# Fitting a Nanobody to a RidA Family Protein from Phycisphaerales

Target, a RidA family protein from Phycisphaerales: MPHQRQRVLTGTTWEERNGYARAVRVGPFVYVSGTIAADEAGNIHAPESTFLQTMYALDKIEGALEKLGATKRDVVRTRIFVKHIRNQDDAGRAHLEFFGDLMPCCTMLEVSALASPMALVEIEVDAVIAAELPGG

Starting nanobody, the first working design: QVQLQESGGGLVQAGGSLRLSCAASGTIDNVLYEGWYRQAPGKEREFVATITPGGTTYYADSVKGRFTISRDNAKNTVYLQMNSLKPEDTAVYYCAVFGRILKGPDYWGQGTQVTVSS

This is the structural model for those sequences.
Amino acid sequence: MPHQRQRVLTGTTWEERNGYARAVRVGPFVYVSGTIAADEAGNIHAPESTFLQTMYALDKIEGALEKLGATKRDVVRTRIFVKHIRNQDDAGRAHLEFFGDLMPCCTMLEVSALASPMALVEIEVDAVIAAELPGG
Amino acid sequence: QVQLQESGGGLVQAGGSLRLSCAASGTIDNVLYEGWYRQAPGKEREFVATITPGGTTYYADSVKGRFTISRDNAKNTVYLQMNSLKPEDTAVYYCAVFGRILKGPDYWGQGTQVTVSS
């Protein structure tokens, strides 16, 4: 029983039906589920642009981190799943814009499909709030 | 309350140049990105160019190498330099500012007409 587990839910029926949260925190460790550029109505933002969808998805991820007391400075790993590898540089440029010199670990790879047909990118992140690690 | 105003549109011969301006009436906080869109008669609005707060730019394939987006922060103004214009670039051009999710609103200008004659 995860007594120290904090969750972020965004109100989708899929979170409850499939048993997952937008983000989870256990102590200093924060994990954000795969996130696509869907708005509150479920429409995909900028459906023709991997760059803009990556910007949008990272902004959603930042919101989820903040709800759990983390910031993008705490991100240690990103995983970027693109629908078309030819667009890897567009996702990479948005990732650079977002993280700057923070330089988290990153994996980027092509997938055959994402859960929404208009989604061009999905991103998950792992974060560690270093100030809350044992020893400081 | 903040308004975006486009200017610089007009009639131009194919191969010519125009520079569009989008002036904001005040400072906009919590910007995710800003840019230019266009809508030709009978068509859906389409993306043209974007610039982020960090200065990263991104262009639609149809305008790469011909159009350049830039920003003058002191003037709260975004520009679109349009070179080598083609009749297919004829449209109403809109500037837009997109706010960070749940932290700022989106803003759209009212549009400026660009007409490229052959």

Every structure and every verdict on binding below was computed, drawn from predicted models of the complex, and none was measured in a laboratory.

## CDR1 against H45, Y56 and D59

The first mutant carried Y33->F, in CDR1 of the nanobody. It was predicted to weaken binding greatly, and the working design stayed as it was. In that design, Y33 formed a hydrogen bond to the target's H45 and lay against the target's L52. Phenylalanine keeps the aromatic ring but lacks the hydroxyl group, so the likeliest reason for the drop is the loss of the polar partner for H45. The model of this mutant was too uncertain to show what F33 did instead.

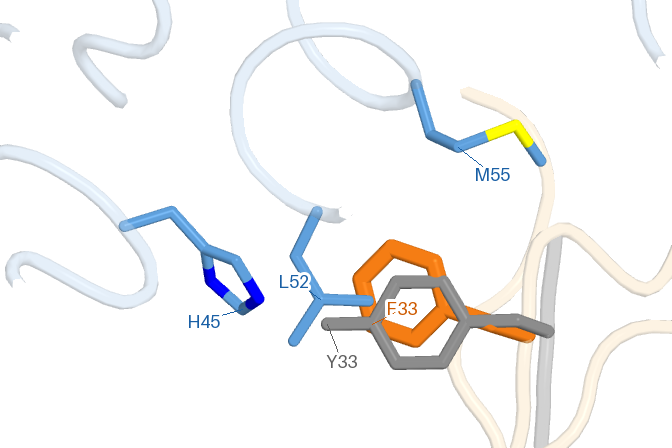
Close-up of Y33->F, with the old side chain in gray, the new one in orange and the target's H45, L52 and M55 in blue. Throughout, dashed lines are the polar contacts of just the one model drawn; a bond that most other predictions lack is treated as absent in the text.

The next mutant paired L32->K in CDR1 with T57->S in CDR2. Its predicted effect was strongly negative, so neither edit was carried forward. L32 had rested on the target's Y56 and D59, while T57 had reached the target's R93 through a hydrogen bond from its backbone. Lysine replaces a greasy side chain with a long, positively charged one, whereas serine is only slightly smaller than threonine. No reliable placement came out of the prediction, and with two edits made together the loss could not be assigned to either.

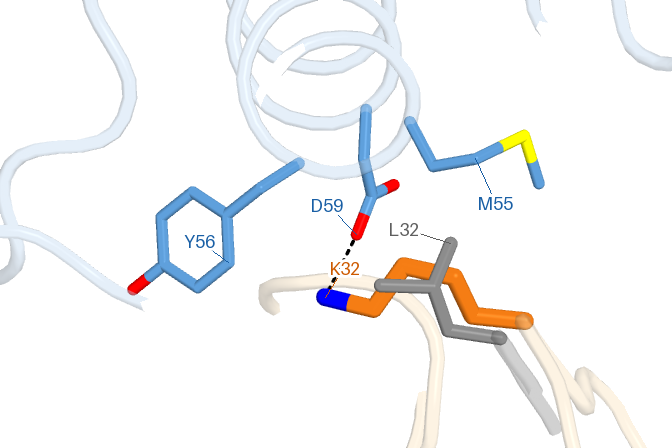
Close-up of L32->K beside the target's M55, Y56 and D59.

## CDR2 and its neighbors around F51, L52 and D59

T50->I changed a CDR2 residue that touched the target's F51 and L52. This mutant ranked level with the working design, which was therefore kept. I50 still lay against L52 but no longer met F51, and the neighboring T52 of the nanobody also lost its contact with F51. Isoleucine is more hydrophobic than threonine, which should suit a greasy surface. Here that advantage was probably offset by the narrower contact.

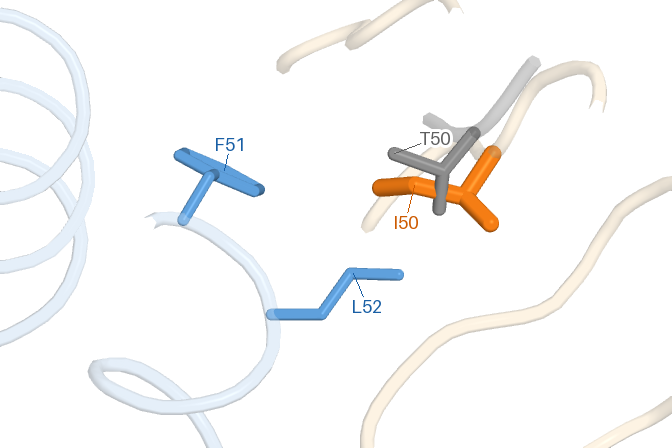
Close-up of T50->I at the target's F51 and L52.

L32->R returned to CDR1, this time as a single edit. It ranked worse than the working design and was dropped. The arginine kept the leucine's contacts with the target's Y56 and D59, and even added a salt bridge with D59. Elsewhere, T52 of the nanobody lost its contact with the target's M55. A new salt bridge would usually be welcome, but the prediction suggests that it did not repay the cost of putting a charged side chain where a hydrophobic one had been.

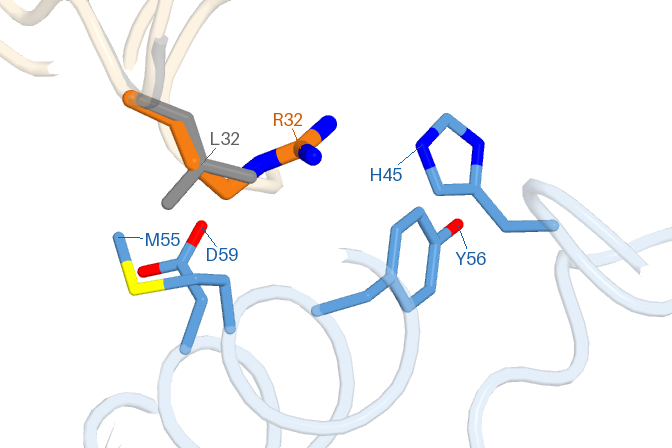
Close-up of L32->R near the target's H45, M55, Y56 and D59.

Another mutant joined Y58->D in CDR2 with I101->P in CDR3. No clear change in binding was predicted, and the working design was retained. Y58 had touched the target's S49, F51 and D90. Its replacement, D58, kept only F51 from that set and gained a salt bridge with the target's R93, but it also brought a negative charge close to D90, which is negative too. That mixture of attraction and repulsion may have left little net effect at position 58.

At position 101, proline still lay against the target's Y56, D59 and K60, but the backbone hydrogen bond that I101 had made to D59 was gone. The nanobody's L102 picked up a contact with the target's E40. Because the edits were tested together, a small gain from one could be hiding a small loss from the other.

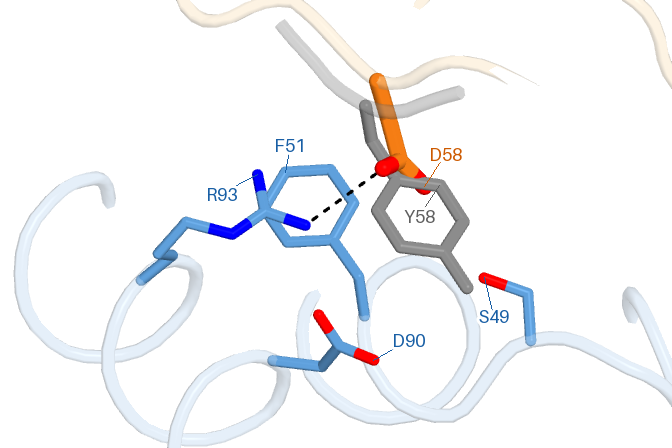
Close-up of Y58->D with the target's S49, F51, D90 and R93.

## CDR2 beside D90, R93 and E97

Y33->H in CDR1 was then combined with T56->Y in CDR2. The pair was predicted to impair binding, and the working design did not change. H33 held on to both of the tyrosine's contacts, the hydrogen bond to the target's H45 and the packing against L52. At position 56, the threonine had touched F51 and made a hydrogen bond to E97. The larger tyrosine touched F51, R93 and E97 but lost that hydrogen bond, and the neighboring T57 lost its backbone hydrogen bond to R93.

The visible losses thus lie around position 56, which makes T56->Y a plausible source of the drop. The two edits were never separated, however, so this remains a suspicion.

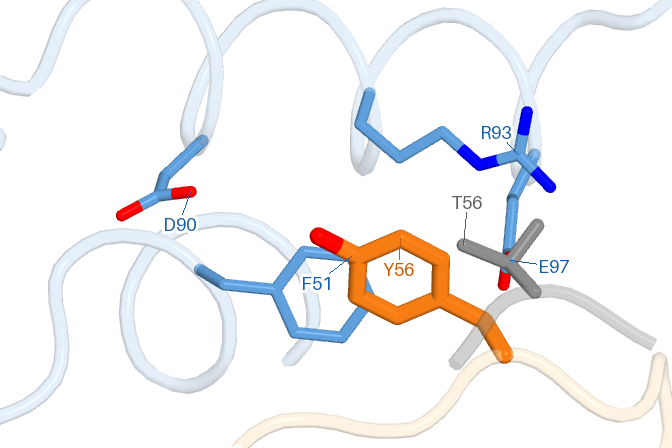
Close-up of T56->Y among the target's F51, D90, R93 and E97.

Y58->I tested position 58 by itself. The mutant ranked about the same as the working design and was not adopted. Isoleucine kept the contact with the target's F51 but gave up those with S49 and D90, and the nearby T57 lost its backbone hydrogen bond to R93. That so much contact could go with so little predicted effect suggests that the tyrosine's broad reach was contributing little here.

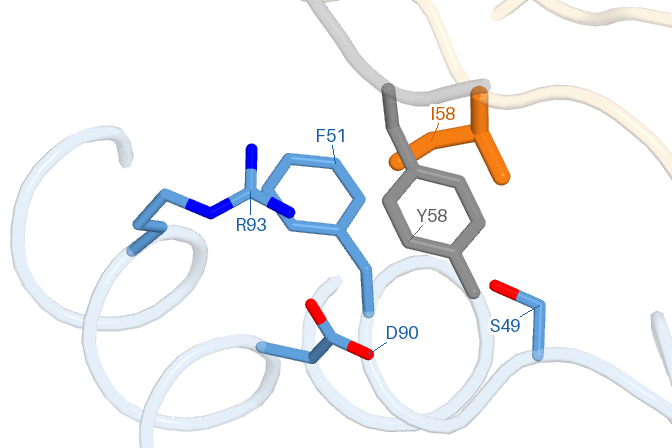
Close-up of Y58->I near the target's S49, F51, D90 and R93.

Y58->S put a much smaller, polar side chain at the same position. This mutant ranked better, and S58 became part of the working design. Like isoleucine, serine touched only F51 of the tyrosine's three former partners. Unlike isoleucine, it is small and polar, and T57 was not seen to lose its hydrogen bond to R93. A plausible reading is that a compact polar residue suits this mixed surface, where the greasy F51 lies near the polar S49 and the charged D90 and R93.

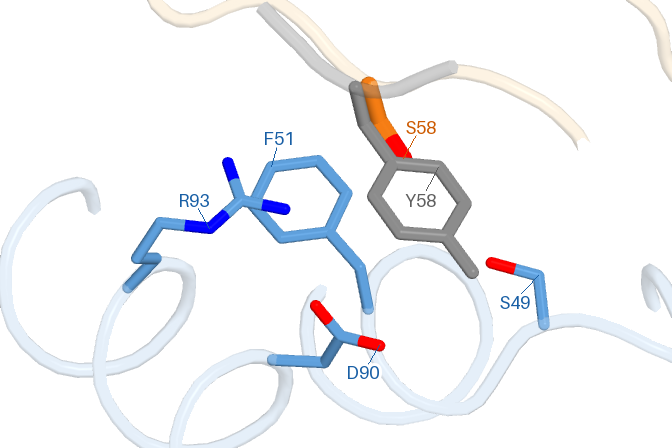
Close-up of Y58->S near the target's S49, F51, D90 and R93.

## CDR3 from H45 to E62, with position 58

F98->I, in CDR3, was made on the design that now carried S58. It was predicted to strengthen binding, and I98 joined the working design. Both the old phenylalanine and the new isoleucine lay against the target's H45, and no other contact was seen to change. Isoleucine is smaller and not aromatic, but the listed contacts do not explain why it should rank higher.

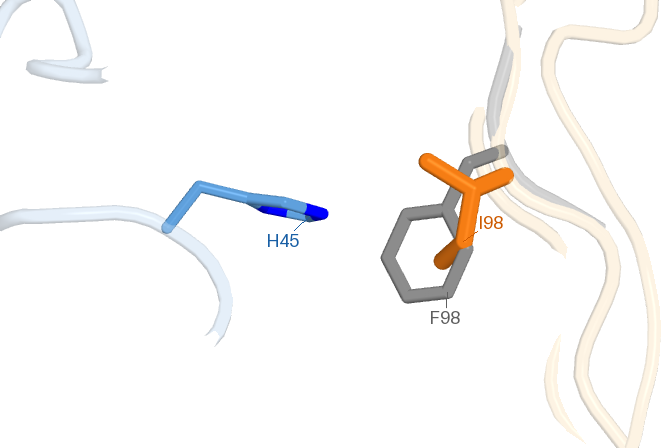
Close-up of F98->I against the target's H45.

S58->D asked whether a negative charge could do more than the serine at position 58. The predicted effect was neutral, so S58 stayed. D58 kept the contact with the target's F51, added a hydrogen bond to S49 and formed a salt bridge with R93. It also sat close to D90, where like charges should repel each other. That repulsion may have cancelled the new attractions, in keeping with the level result seen when D58 was paired with P101.

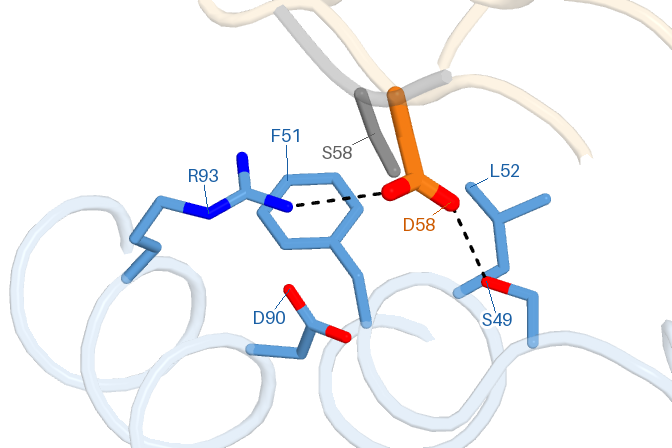
Close-up of S58->D with the target's S49, F51, L52, D90 and R93.

R100->G removed a whole side chain from CDR3. The mutant ranked worse, and R100 was kept. The arginine had made salt bridges with the target's D59 and E62 and had also lain against D59. Glycine left only faint contact with Y56 and D59. Nearby, I101 of the nanobody lost its packing on D59 while touching E40, and L102 gained a contact with G63. The loss of a positive charge facing two acidic residues is the simplest explanation, and the new contacts evidently did not compensate.

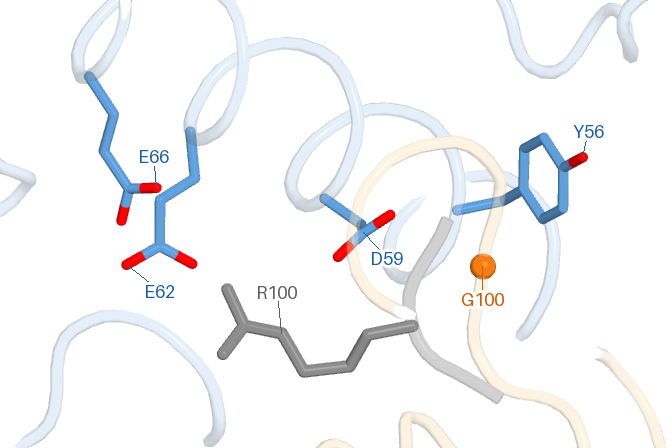
Close-up of R100->G facing the target's Y56, D59, E62 and E66.

## CDR2 along F51, R93 and E97

T50->N and T52->E were introduced together in CDR2. This mutant was predicted to bind far more weakly, and both threonines were kept. T50 had rested on the target's L52, and N50 made only slight contact with L52 and A46. T52 had touched F51 and E97 and made a hydrogen bond to E97. E52 instead touched F51 and L52 and formed a salt bridge with R93.

The nanobody also shifted on the target. L32 lost its contact with D59, and the framework residue F47 moved off the target's S49 and L52 and onto its P47. The nanobody's D61 came close to the target's E48, two negative charges side by side. Placing a glutamate where a neutral residue had met E97 may have helped to drive the shift, but the share owed to N50 is unknown.

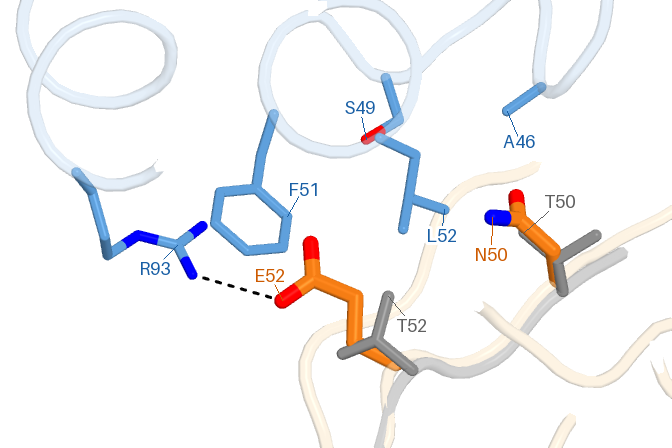
Close-up of T50->N and T52->E, with the old binder laid onto the new pose, near the target's A46, S49, F51, L52 and R93.

T57->S, seen earlier alongside L32->K, was now tried alone. It ranked about level with the working design, and T57 was retained. The hydrogen bond to the target's R93 was still there, as might be expected of a bond made by the backbone rather than the side chain. This result suggests that L32->K accounted for most of the damage in the earlier pair, although the working design had changed in the meantime.

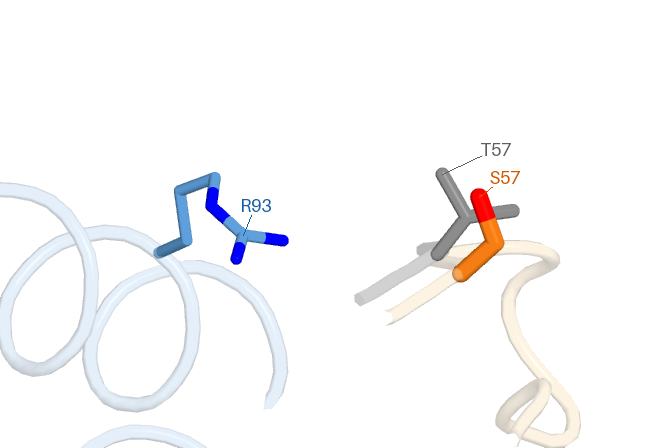
Close-up of T57->S at the target's R93.

S58->Y restored the original tyrosine, now alongside I98. The mutant ranked worse, so S58 remained. Y58 kept the contact with the target's F51 and gained both packing and a hydrogen bond with D90. On paper it was the better-connected residue, yet the prediction still favored serine. The contacts alone do not account for this, though it agrees with the earlier result for Y58->S.

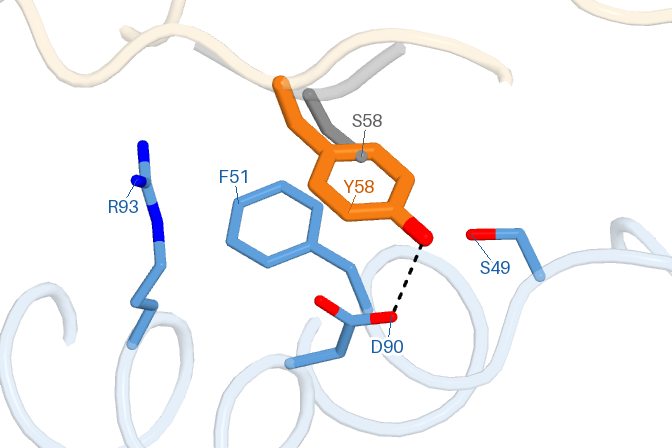
Close-up of S58->Y with the target's S49, F51, D90 and R93.

G54->R in CDR2 was combined with L102->G in CDR3. The pair was predicted to improve binding, and both edits entered the working design. G54 had made only marginal contact with the target's E97, whereas R54 lay firmly against it. An arginine next to a glutamate is a favorable match of opposite charges, which may have helped. At position 102, the leucine had only grazed the target's E40, and glycine made no lasting contact at all. The gain belongs to the pair, since neither edit was tested without the other.

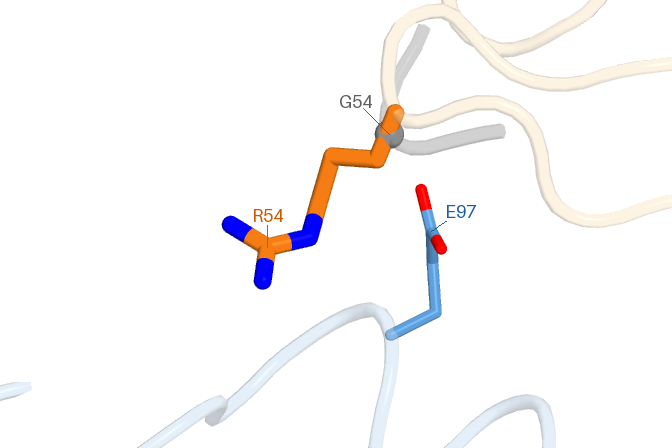
Close-up of G54->R beside the target's E97.

T52->D placed a negative charge at position 52 by itself. Its predicted effect was strongly negative, and T52 stayed. The threonine had touched the target's F51 and E97 and made a hydrogen bond to E97. Aspartate is close to threonine in size but carries a negative charge, so repulsion from E97 is the likely problem. The complex could not be modelled reliably, so any new contacts remain unknown.

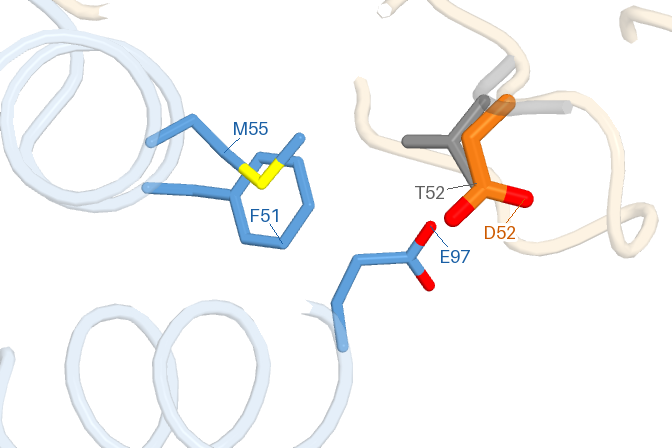
Close-up of T52->D, with the mutant laid onto the earlier design's pose, near the target's F51, M55 and E97.

## CDR1 and CDR3 together, and position 58

Y33->R in CDR1 was paired with I101->L in CDR3. The mutant ranked far worse, and neither edit was kept. Y33 had made its hydrogen bond to the target's H45 and touched both H45 and L52. I101 had lain against Y56, D59 and K60, with a backbone hydrogen bond to D59. Leucine is chemically close to isoleucine, while arginine swaps an aromatic ring for a positive charge. The larger chemical change was therefore at position 33, but no dependable model emerged and the two effects were not separated.

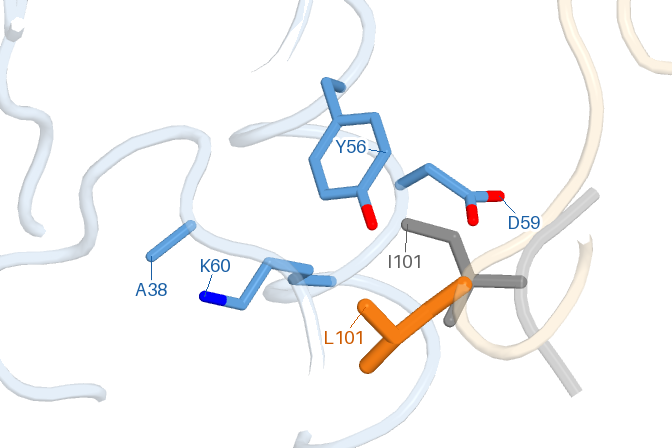
Close-up of I101->L near the target's A38, Y56, D59 and K60.

S58->Y was tried once more, this time with R54 and G102 also in place. It was again predicted to impair binding, and S58 was kept. As before, the tyrosine touched the target's F51 and D90 and made a hydrogen bond to D90. This time the framework residue F47 lost its backbone hydrogen bond to the target's E48 and its contact with S49. Those losses may explain part of the lower rank, although tyrosine had also ranked worse when they were not seen.

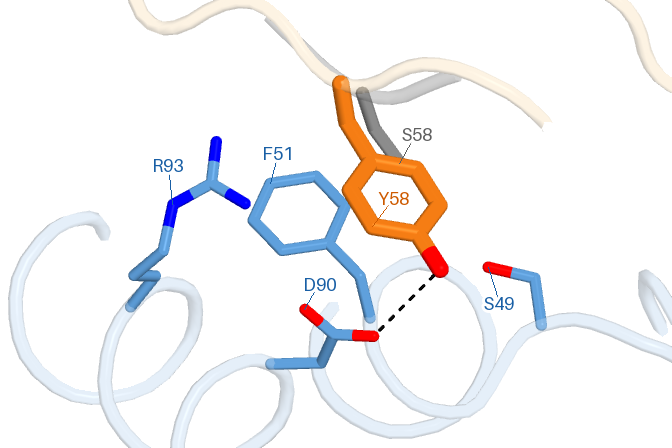
Close-up of S58->Y with the target's S49, F51, D90 and R93.

The overall best was the mutant that brought in R54 and G102, which also carried S58 and I98. It ranked far better than the starting nanobody, and its modelled interface was a confident one.

Best design: QVQLQESGGGLVQAGGSLRLSCAASGTIDNVLYEGWYRQAPGKEREFVATITPRGTTSYADSVKGRFTISRDNAKNTVYLQMNSLKPEDTAVYYCAVIGRIGKGPDYWGQGTQVTVSS

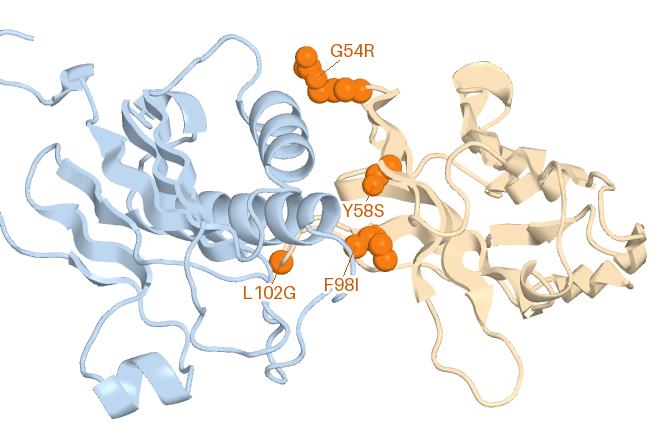
The whole complex of the best design, with the target in pale blue, the binder in pale orange and the side chains that differ from the start as orange spheres.

## What this target wants from a binder

In CDR1, the predictions favor tyrosine at position 33, where it can offer both an aromatic ring and a hydroxyl group to the target's H45 and L52. Removing the hydroxyl alone was heavily penalized. Histidine and arginine also appeared only in mutants that ranked lower, though always with a second edit. Position 32 favors a hydrophobic residue such as leucine against M55, Y56 and D59. Arginine ranked worse there even with a salt bridge to D59, and lysine appeared in a pair that did far worse.

In CDR2, position 52 favors a neutral side chain that can form a hydrogen bond to E97. Acidic residues are best avoided there: aspartate did badly alone, and glutamate did badly alongside N50. Position 58 favors small, polar serine over tyrosine, while aspartate offered no further gain. Position 50 tolerated isoleucine, and position 57 tolerated serine, which kept the backbone hydrogen bond to R93. Threonine at position 56 looks worth keeping for its contacts with F51 and E97, but the evidence against tyrosine there comes from a pair. Arginine at position 54 is a sensible match for E97, with the caution that its benefit was never separated from that of G102.

In CDR3, the predictions favor a positive charge at position 100, facing D59 and E62. K103 formed a similar salt bridge with E66 in the model and was never altered, so its importance is untested. Isoleucine was preferred to phenylalanine at position 98, for reasons the contacts do not show. I101 covers Y56, D59 and K60, but it was changed only alongside other edits, so how much it matters remains open.

Taken together, the predictions favor a binder that sets positive charge against the acidic residues D59, E62 and E97, keeps negative charge away from E97, and holds a tyrosine at H45. They also caution against judging an edit by its contacts alone: at position 58 the side chain with more contacts ranked lower, and at position 32 an added salt bridge did not rescue the mutant.